Mutating a minibinder against a Litoreibacter EVE domain-containing protein

The starting design is an 85-residue minibinder that meets its target, an EVE domain-containing protein from Litoreibacter, mainly through two helices and the loop between them. Every structure and binding effect described here is computed, not measured.

Target sequence: MSPRYVIGVVHSAHVAEGKRQGFVAFSHGKEAAVRNLDVGDKVIFYAPRTGFDGDPVQAFVGHATITGDVPRQMDYMTGMPAWVRDAVFDDVTEVPVRPLLEQLSFVTRPSHWGMAFRQGKFTIPEVDYRLIADAMGLDV

Starting design: MRLSFSRDEIDAYMEYDDDGKDIRFYYSRNGEPEKEFTLEELFEKMYGGPPDPDDPENISLEELLEDFEEMVYYVLLDEALEELQ

In silico complex, binder last:
Amino acid sequence: MSPRYVIGVVHSAHVAEGKRQGFVAFSHGKEAAVRNLDVGDKVIFYAPRTGFDGDPVQAFVGHATITGDVPRQMDYMTGMPAWVRDAVFDDVTEVPVRPLLEQLSFVTRPSHWGMAFRQGKFTIPEVDYRLIADAMGLDV
Amino acid sequence: MRLSFSRDEIDAYMEYDDDGKDIRFYYSRNGEPEKEFTLEELFEKMYGGPPDPDDPENISLEELLEDFEEMVYYVLLDEALEELQ
């Protein structure tokens, strides 16, 4: 069975921290966000900004493959545990979102494209995944 | 009308009228002055792009509260990451 392809909407500073530690997390650390992933699933991270008060990014900045077979909880921030899945990240070229808006099938209203990324985590068709991954320089 | 929540040292609420078009978001921490956001400002911070104010699929108050809760999570998460550096 083919892997699922998922976009996660996460500020880039936090994507970088997940890459450093070898995990993925979404939707402010909810267990449901990571429980529905299977080993081998692919995650592309879209970052709107570096952090809440940081600089704009508006790009696909990360690619990870799920390696952990169960969710685990960690204390990523004091008093705010997060549910994560272990994952291995690739080195990628960042891909700005704006040149791709009209090509991505999940972006149905390019003039109001923030709505497409509102879910925090969502599955995408393989055609969209391959478009982004190819632009990132991955051999997919 | 108002929906409120708290997370750690942050108190937050959103105010809105009956049609949902005049929504404002506020948060404060430890008694510091409140910060205020429009829907467009929240979307830029969280998703990097504009909302559709006339979305026929309708953004419910519950969904907007979830967006706002996620925003507050990132406010706290950013601080934690800065302290680690």

The binder's Phe37, Lys45, Met71, Val75 and Asp78 gather around target Phe52. Phe43 and Tyr47, on the binder's first helix, lie against target Gly114 and Arg118, and the following loop reaches target Arg109 and His112. The second helix runs past target His28, Met80 and His14. Below, residues belong to the binder unless marked as the target's.

1. Asp52Ser+Leu76Ala: predicted binding deteriorates versus the starting design. Ser52 gives up a salt bridge to target Arg109 and most contact with target His112 and Met115, while Ala76 hardly reaches target Met80, which leucine covers. Either loss could matter, and neither mutation is kept.

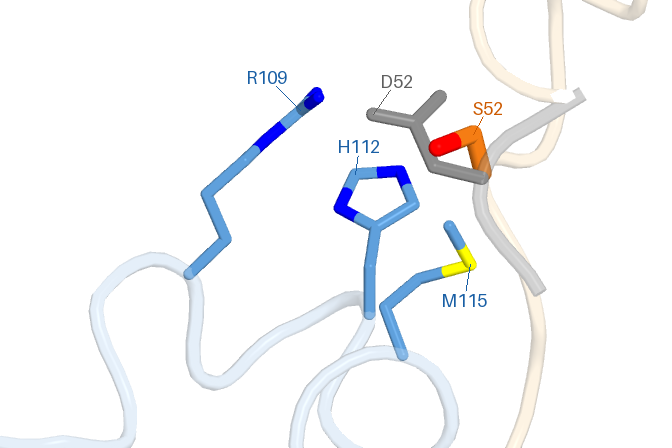
Asp52Ser beside target Arg109, His112 and Met115, with the old side chain gray, the new one orange and target residues blue. In every panel, a dashed line is a polar contact in that particular model; the description keeps to bonds found in a majority of the models.

2. The sequence containing Lys45Arg+Pro50Leu is predicted to bind about as tightly as the start. Arg45 preserves the salt bridge to target Asp53 and the contact with target Phe52. Leu50 loses proline's packing against target His112 and Trp113 and its backbone hydrogen bond to target Gly114, with no evident net cost. The start remains the running best.

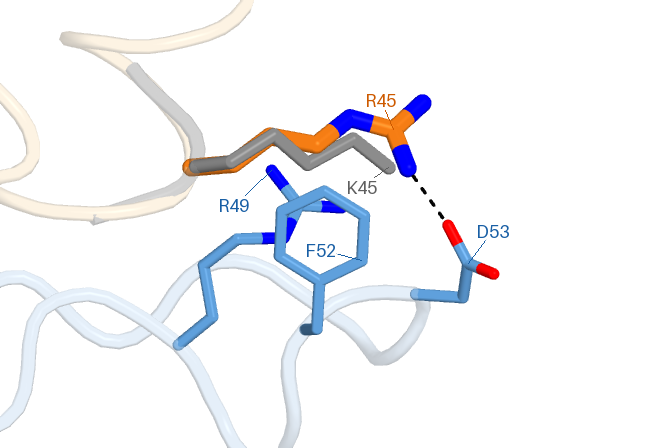
Lys45Arg with target Arg49, Phe52 and Asp53.

3. When Val75Gly is introduced, the modelled complex is weaker. Target Phe52 loses close contact with this position and with the binder's Phe37 and Lys45. Valine probably helps hold that nonpolar cluster together, and glycine may also destabilize the second helix. Val75 stays.

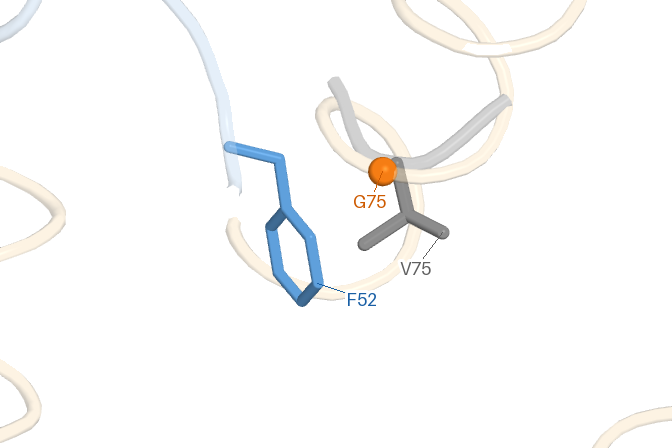
Val75Gly next to target Phe52.

4. For mutant Glu70Arg, predicted affinity is higher than for the running best. This second-helix position still rests against target His28, and arginine adds a hydrogen bond to the backbone of target Arg118. Its long side chain can donate to a carbonyl where glutamate cannot, which plausibly explains the gain. This becomes the running best.

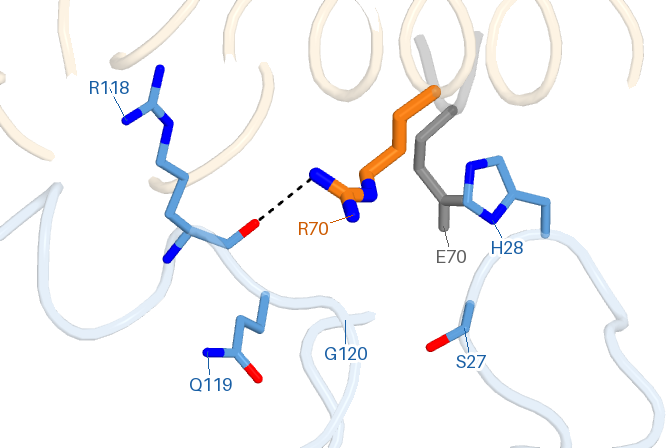
Glu70Arg among target Ser27, His28, Arg118, Gln119 and Gly120.

5. From what the model says, Pro51Lys likely diminishes binding. Both residues only graze target His112 and Met115, so the contacts do not explain it. Proline, which is retained, may help by stiffening the loop.

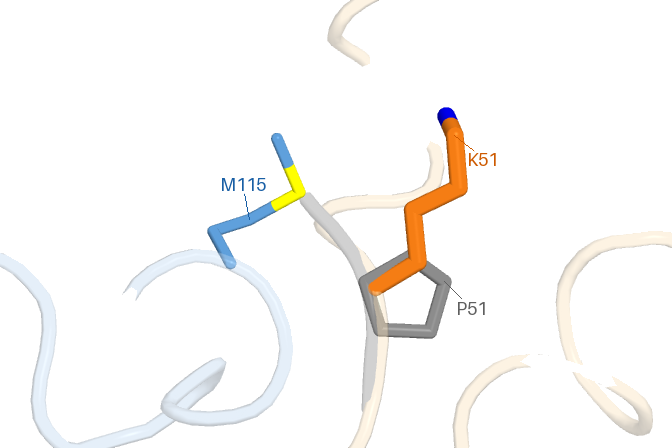
Pro51Lys near target Met115.

6. Leu42Met+Glu44Gln+Glu57Phe+Tyr73Phe: computed binding falls below the running best. Met42 loses leucine's contact with target Phe52, and neutral Gln44 drops the salt bridge to target Arg49. Position 57 contributes little contact either way, and Phe73 meets target His28 and Met80 as tyrosine does. The two losses are suspects, but neither is isolated, and the set is discarded.

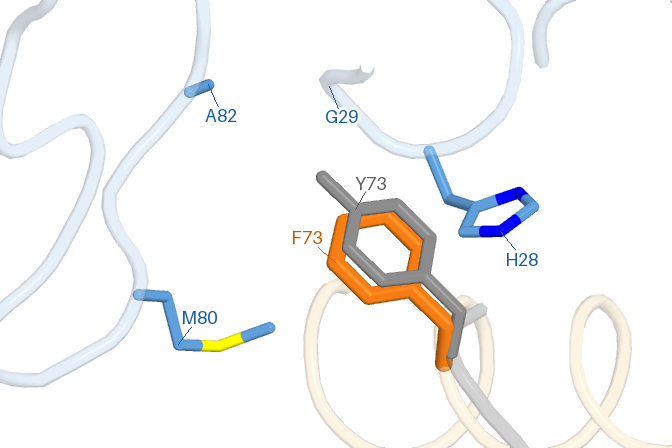
Tyr73Phe with target His28, Gly29, Met80 and Ala82.

7. The sequence containing Lys35Tyr+Tyr47Val+Gly48Glu+Pro53Ile is predicted to bind far more loosely, and the binder shifts position. Tyr35 loses the salt bridge to target Asp53, and Val47 no longer reaches target Phe117. Glu48 finds contacts around target Trp113, but the backbone hydrogen bonds from positions 47 and 48 to target Tyr46 and Gln58 disappear. Ile53 forfeits only a glancing touch on target His112. The end of the first helix may fit poorly, and nothing carries forward.

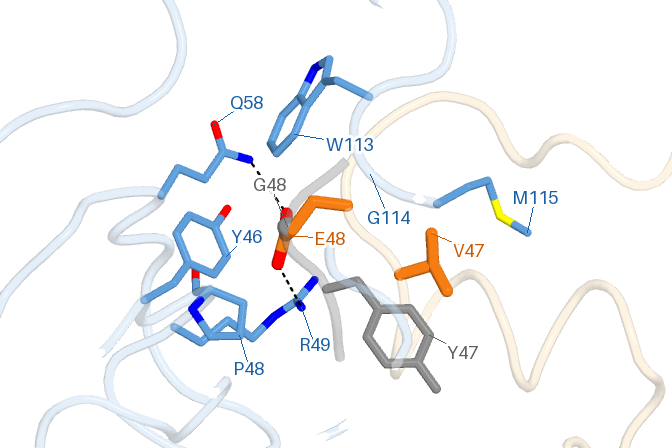
Gly48Glu and Tyr47Val amid target Tyr46, Pro48, Gln58, Trp113, Gly114 and Met115.

8. With Phe43Met+Lys45Gly, the predicted complex is much weaker. Met43 keeps target Arg118 but lets go of target Gly114 and Met115. Gly45 retains just a backbone hydrogen bond to target His11, losing target Arg49, Phe52 and Asp53. The first helix seems to lose its grip on two patches at once, and the pair is dropped.

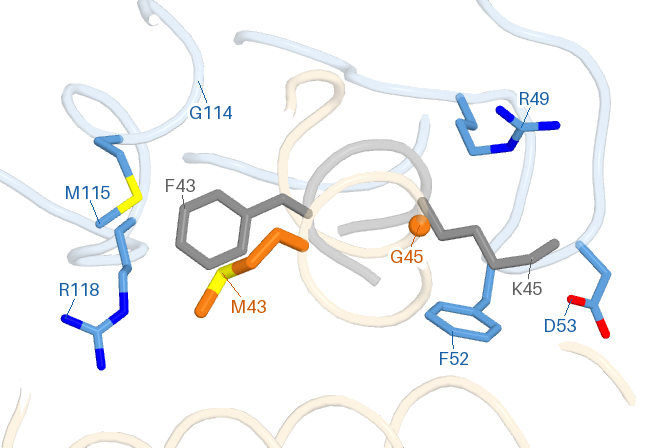
Lys45Gly and Phe43Met with target Arg49, Phe52, Asp53, Gly114, Met115 and Arg118.

9. Mutant Lys45Arg+Ile59Thr has higher predicted affinity than the running best and replaces it. The direct contacts offer no explanation: Arg45 repeats lysine's interactions, and position 59 has no lasting contact before or after. Elsewhere, Pro53 settles against target His112 and Glu66 forms a salt bridge with target Lys30, so a subtle readjustment may be responsible.

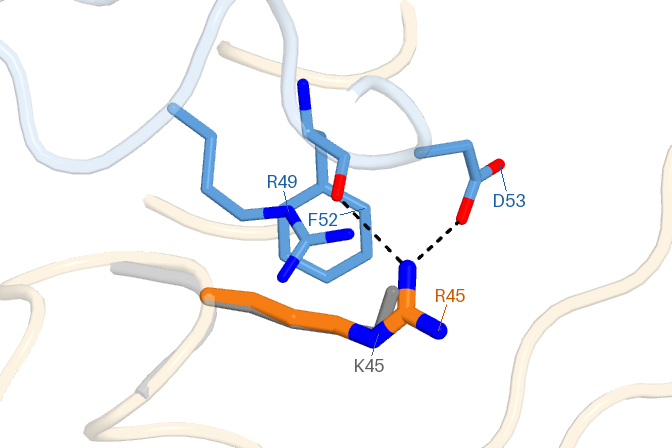
Lys45Arg beside target Arg49, Phe52 and Asp53.

10. According to the model, Met46Tyr+Gly48Leu+Tyr74His+Leu84Phe likely diminishes binding greatly. The mutant cannot be placed reliably, so its contacts are unknown. In the running best, which stands, Met46 and Tyr74 both touch target Phe52, the Gly48 backbone bonds to target Gln58, and Leu84 is peripheral. Disturbed nonpolar packing or crowding at position 48 could be to blame.

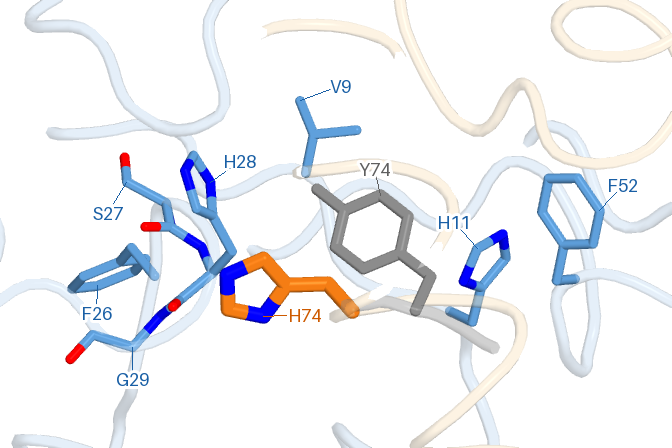
Tyr74His, laid onto the earlier design's pose, with target residues including His11, His28 and Phe52.

11. Tyr47His+Met71Lys: predicted binding deteriorates sharply, leaving no trustworthy arrangement of the complex. Tyr47 normally lies against target Gly114, Phe117 and Arg118, and Met71 against target Phe52. A smaller polar ring and a charge in a nonpolar cluster could each hurt. Both are rejected.

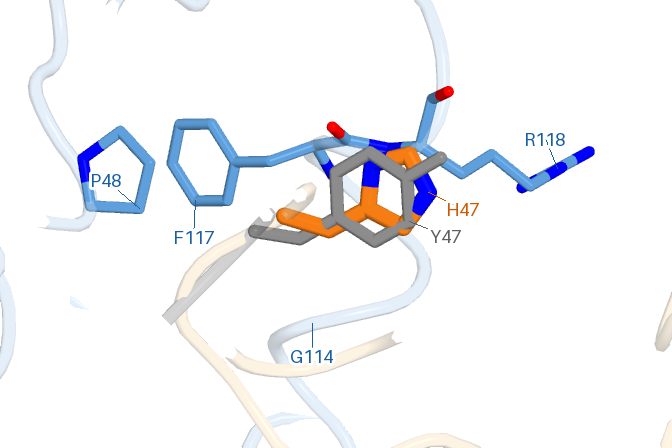
Tyr47His with target Pro48, Gly114, Phe117 and Arg118.

12. The sequence containing Arg7Leu+Tyr27Lys is expected to bind much more loosely, and its placement is uncertain. In the running best, Arg7 bonds to the backbone of target Gly79 and touches target Met80, while Tyr27 contacts target Phe52 and bonds to target Asp53. Leucine's side chain cannot hydrogen bond and lysine has no ring, so either strand position could account for the drop. Neither mutation is kept.

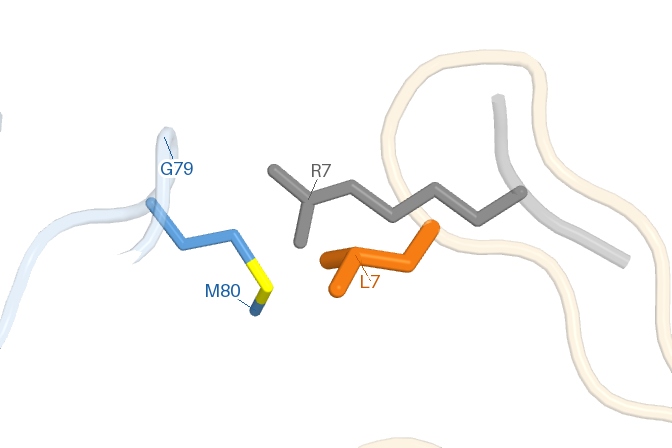
Arg7Leu, laid onto the earlier design's pose, near target Gly79 and Met80.

13. When Gly49Thr+Asp52Ser+Tyr73Trp+Leu84Met is introduced, the modelled complex is tighter. Where glycine makes little contact, Thr49 nestles against target His112, Trp113 and Gly114, bonding to the backbone of the last. The larger Trp73 ring adds target Gly29 and Ala82 to target His28 and Met80, and Met84 reaches target Glu17. Ser52 touches target Arg109 without the salt bridge. The added packing probably outweighs that loss, though no single mutation can be credited. All four join the running best.

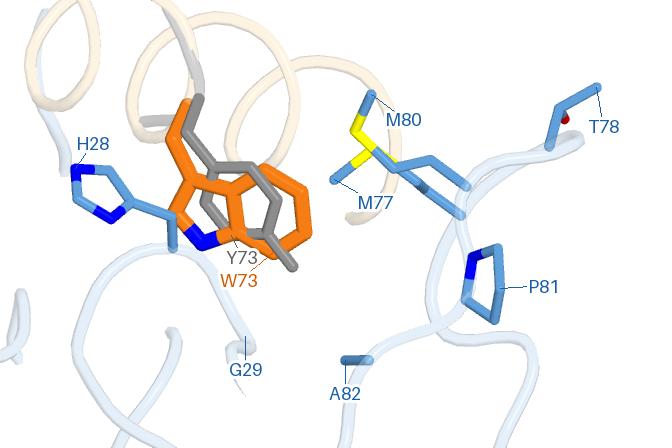
Tyr73Trp with target residues including His28, Gly29, Met80 and Ala82.

14. For mutant Tyr27Lys+Glu69Lys, computed affinity is lower than for the running best. Lys69 gains contact with target His28, but Lys27 loses tyrosine's packing with target Phe52 and its hydrogen bond to target Asp53. Losing the tyrosine looks the likelier cause, and the pair is set aside.

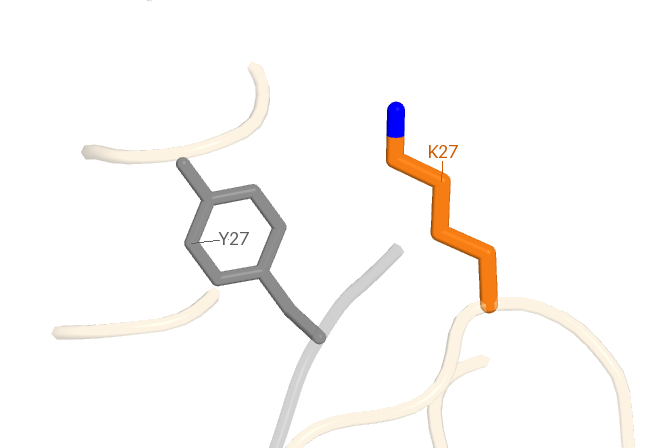
Tyr27Lys, with the old binder laid onto the new pose and no target residue close enough to draw.

15. The model suggests that Glu69Lys+Glu79Ala likely has no real effect on binding. Neither glutamate engages the target consistently, nor does Ala79, and Lys69 merely brushes target His28. This adds to the suspicion on Tyr27Lys in the previous mutant. The running best is unchanged.

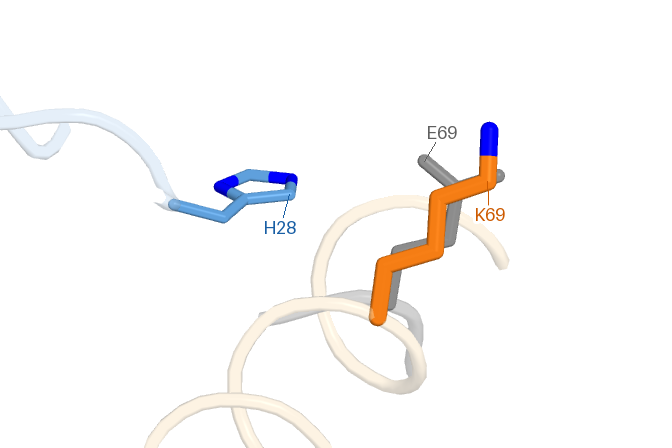
Glu69Lys near target His28.

16. Leu81Tyr: predicted binding holds steady versus the running best. Near the end of the second helix, tyrosine keeps target Ala13 and His14 and trades target Glu17 for target Met77. It looks like an even exchange, and leucine stays.

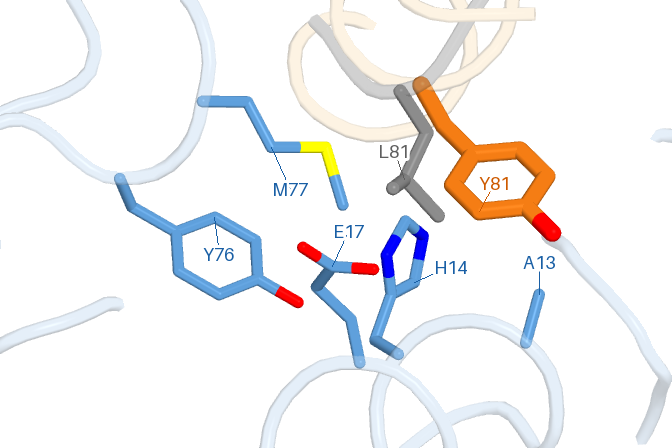
Leu81Tyr among target Ala13, His14, Glu17, Tyr76 and Met77.

17. The sequence containing Thr49Tyr is predicted to bind far more loosely. Tyr49 still meets target Trp113 and Gly114, but loses target His112 and the hydrogen bond to the backbone of target Gly114. The binder's Tyr47 also slips off that glycine. This single mutation suggests that threonine's compact shape and close-in hydroxyl suit the site much better than a long ring. Thr49 stays.

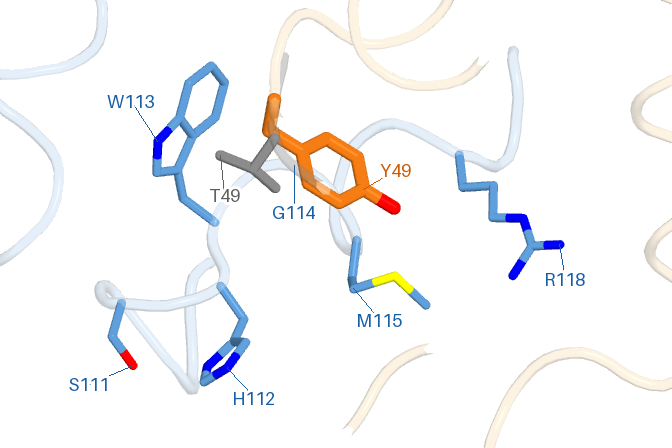
Thr49Tyr with target residues including His112, Trp113 and Gly114.

The best design overall is mutant 13, which carries Lys45Arg+Gly49Thr+Asp52Ser+Ile59Thr+Glu70Arg+Tyr73Trp+Leu84Met relative to the start. It is predicted to bind far better than the starting design, and its interface is modelled with confidence.

Final design: MRLSFSRDEIDAYMEYDDDGKDIRFYYSRNGEPEKEFTLEELFERMYGTPPSPDDPENTSLEELLEDFERMVWYVLLDEALEEMQ

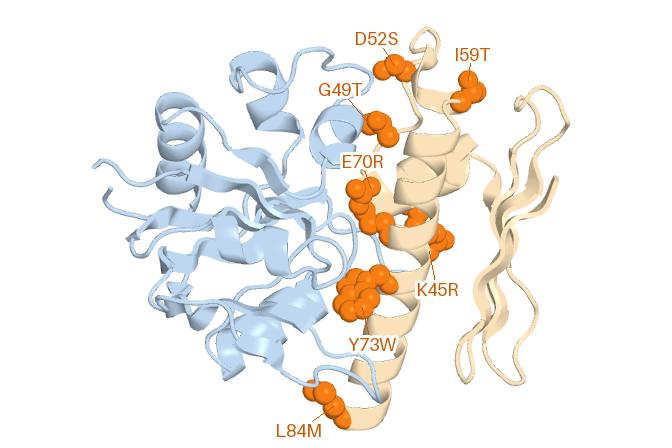
The whole final complex, with the target pale blue, the binder pale orange and side chains that differ from the start as orange spheres.

So what does this target want? The predictions favor a nonpolar and aromatic collar around target Phe52, built from the binder's Tyr27, Phe37, Leu42, Met46, Met71, Tyr74 and Val75 and a long basic side chain at 45. Beside it, Lys35 and Tyr27 supply polar partners for target Asp53. Along target residues 112 to 118, they favor aromatics at binder positions 43 and 47, threonine at 49, proline at 51 and arginine at 70, with Thr49 and Arg70 bonding to the target's backbone. A broad ring at 73 appears to suit the surface around target His28 and Met80.

The evidence is cleanest for positions 49, 51, 70 and 75, where single mutations change the predicted outcome; the rest relies on contacts and combined mutations. Positions 69, 79 and 81 seem tolerant of the substitutions tried. The predictions argue against cutting collar side chains down to glycine, swapping the collar's nonpolar or aromatic members for lysine, and putting a bulky ring at 49 or, less certainly, a large side chain in place of Gly48.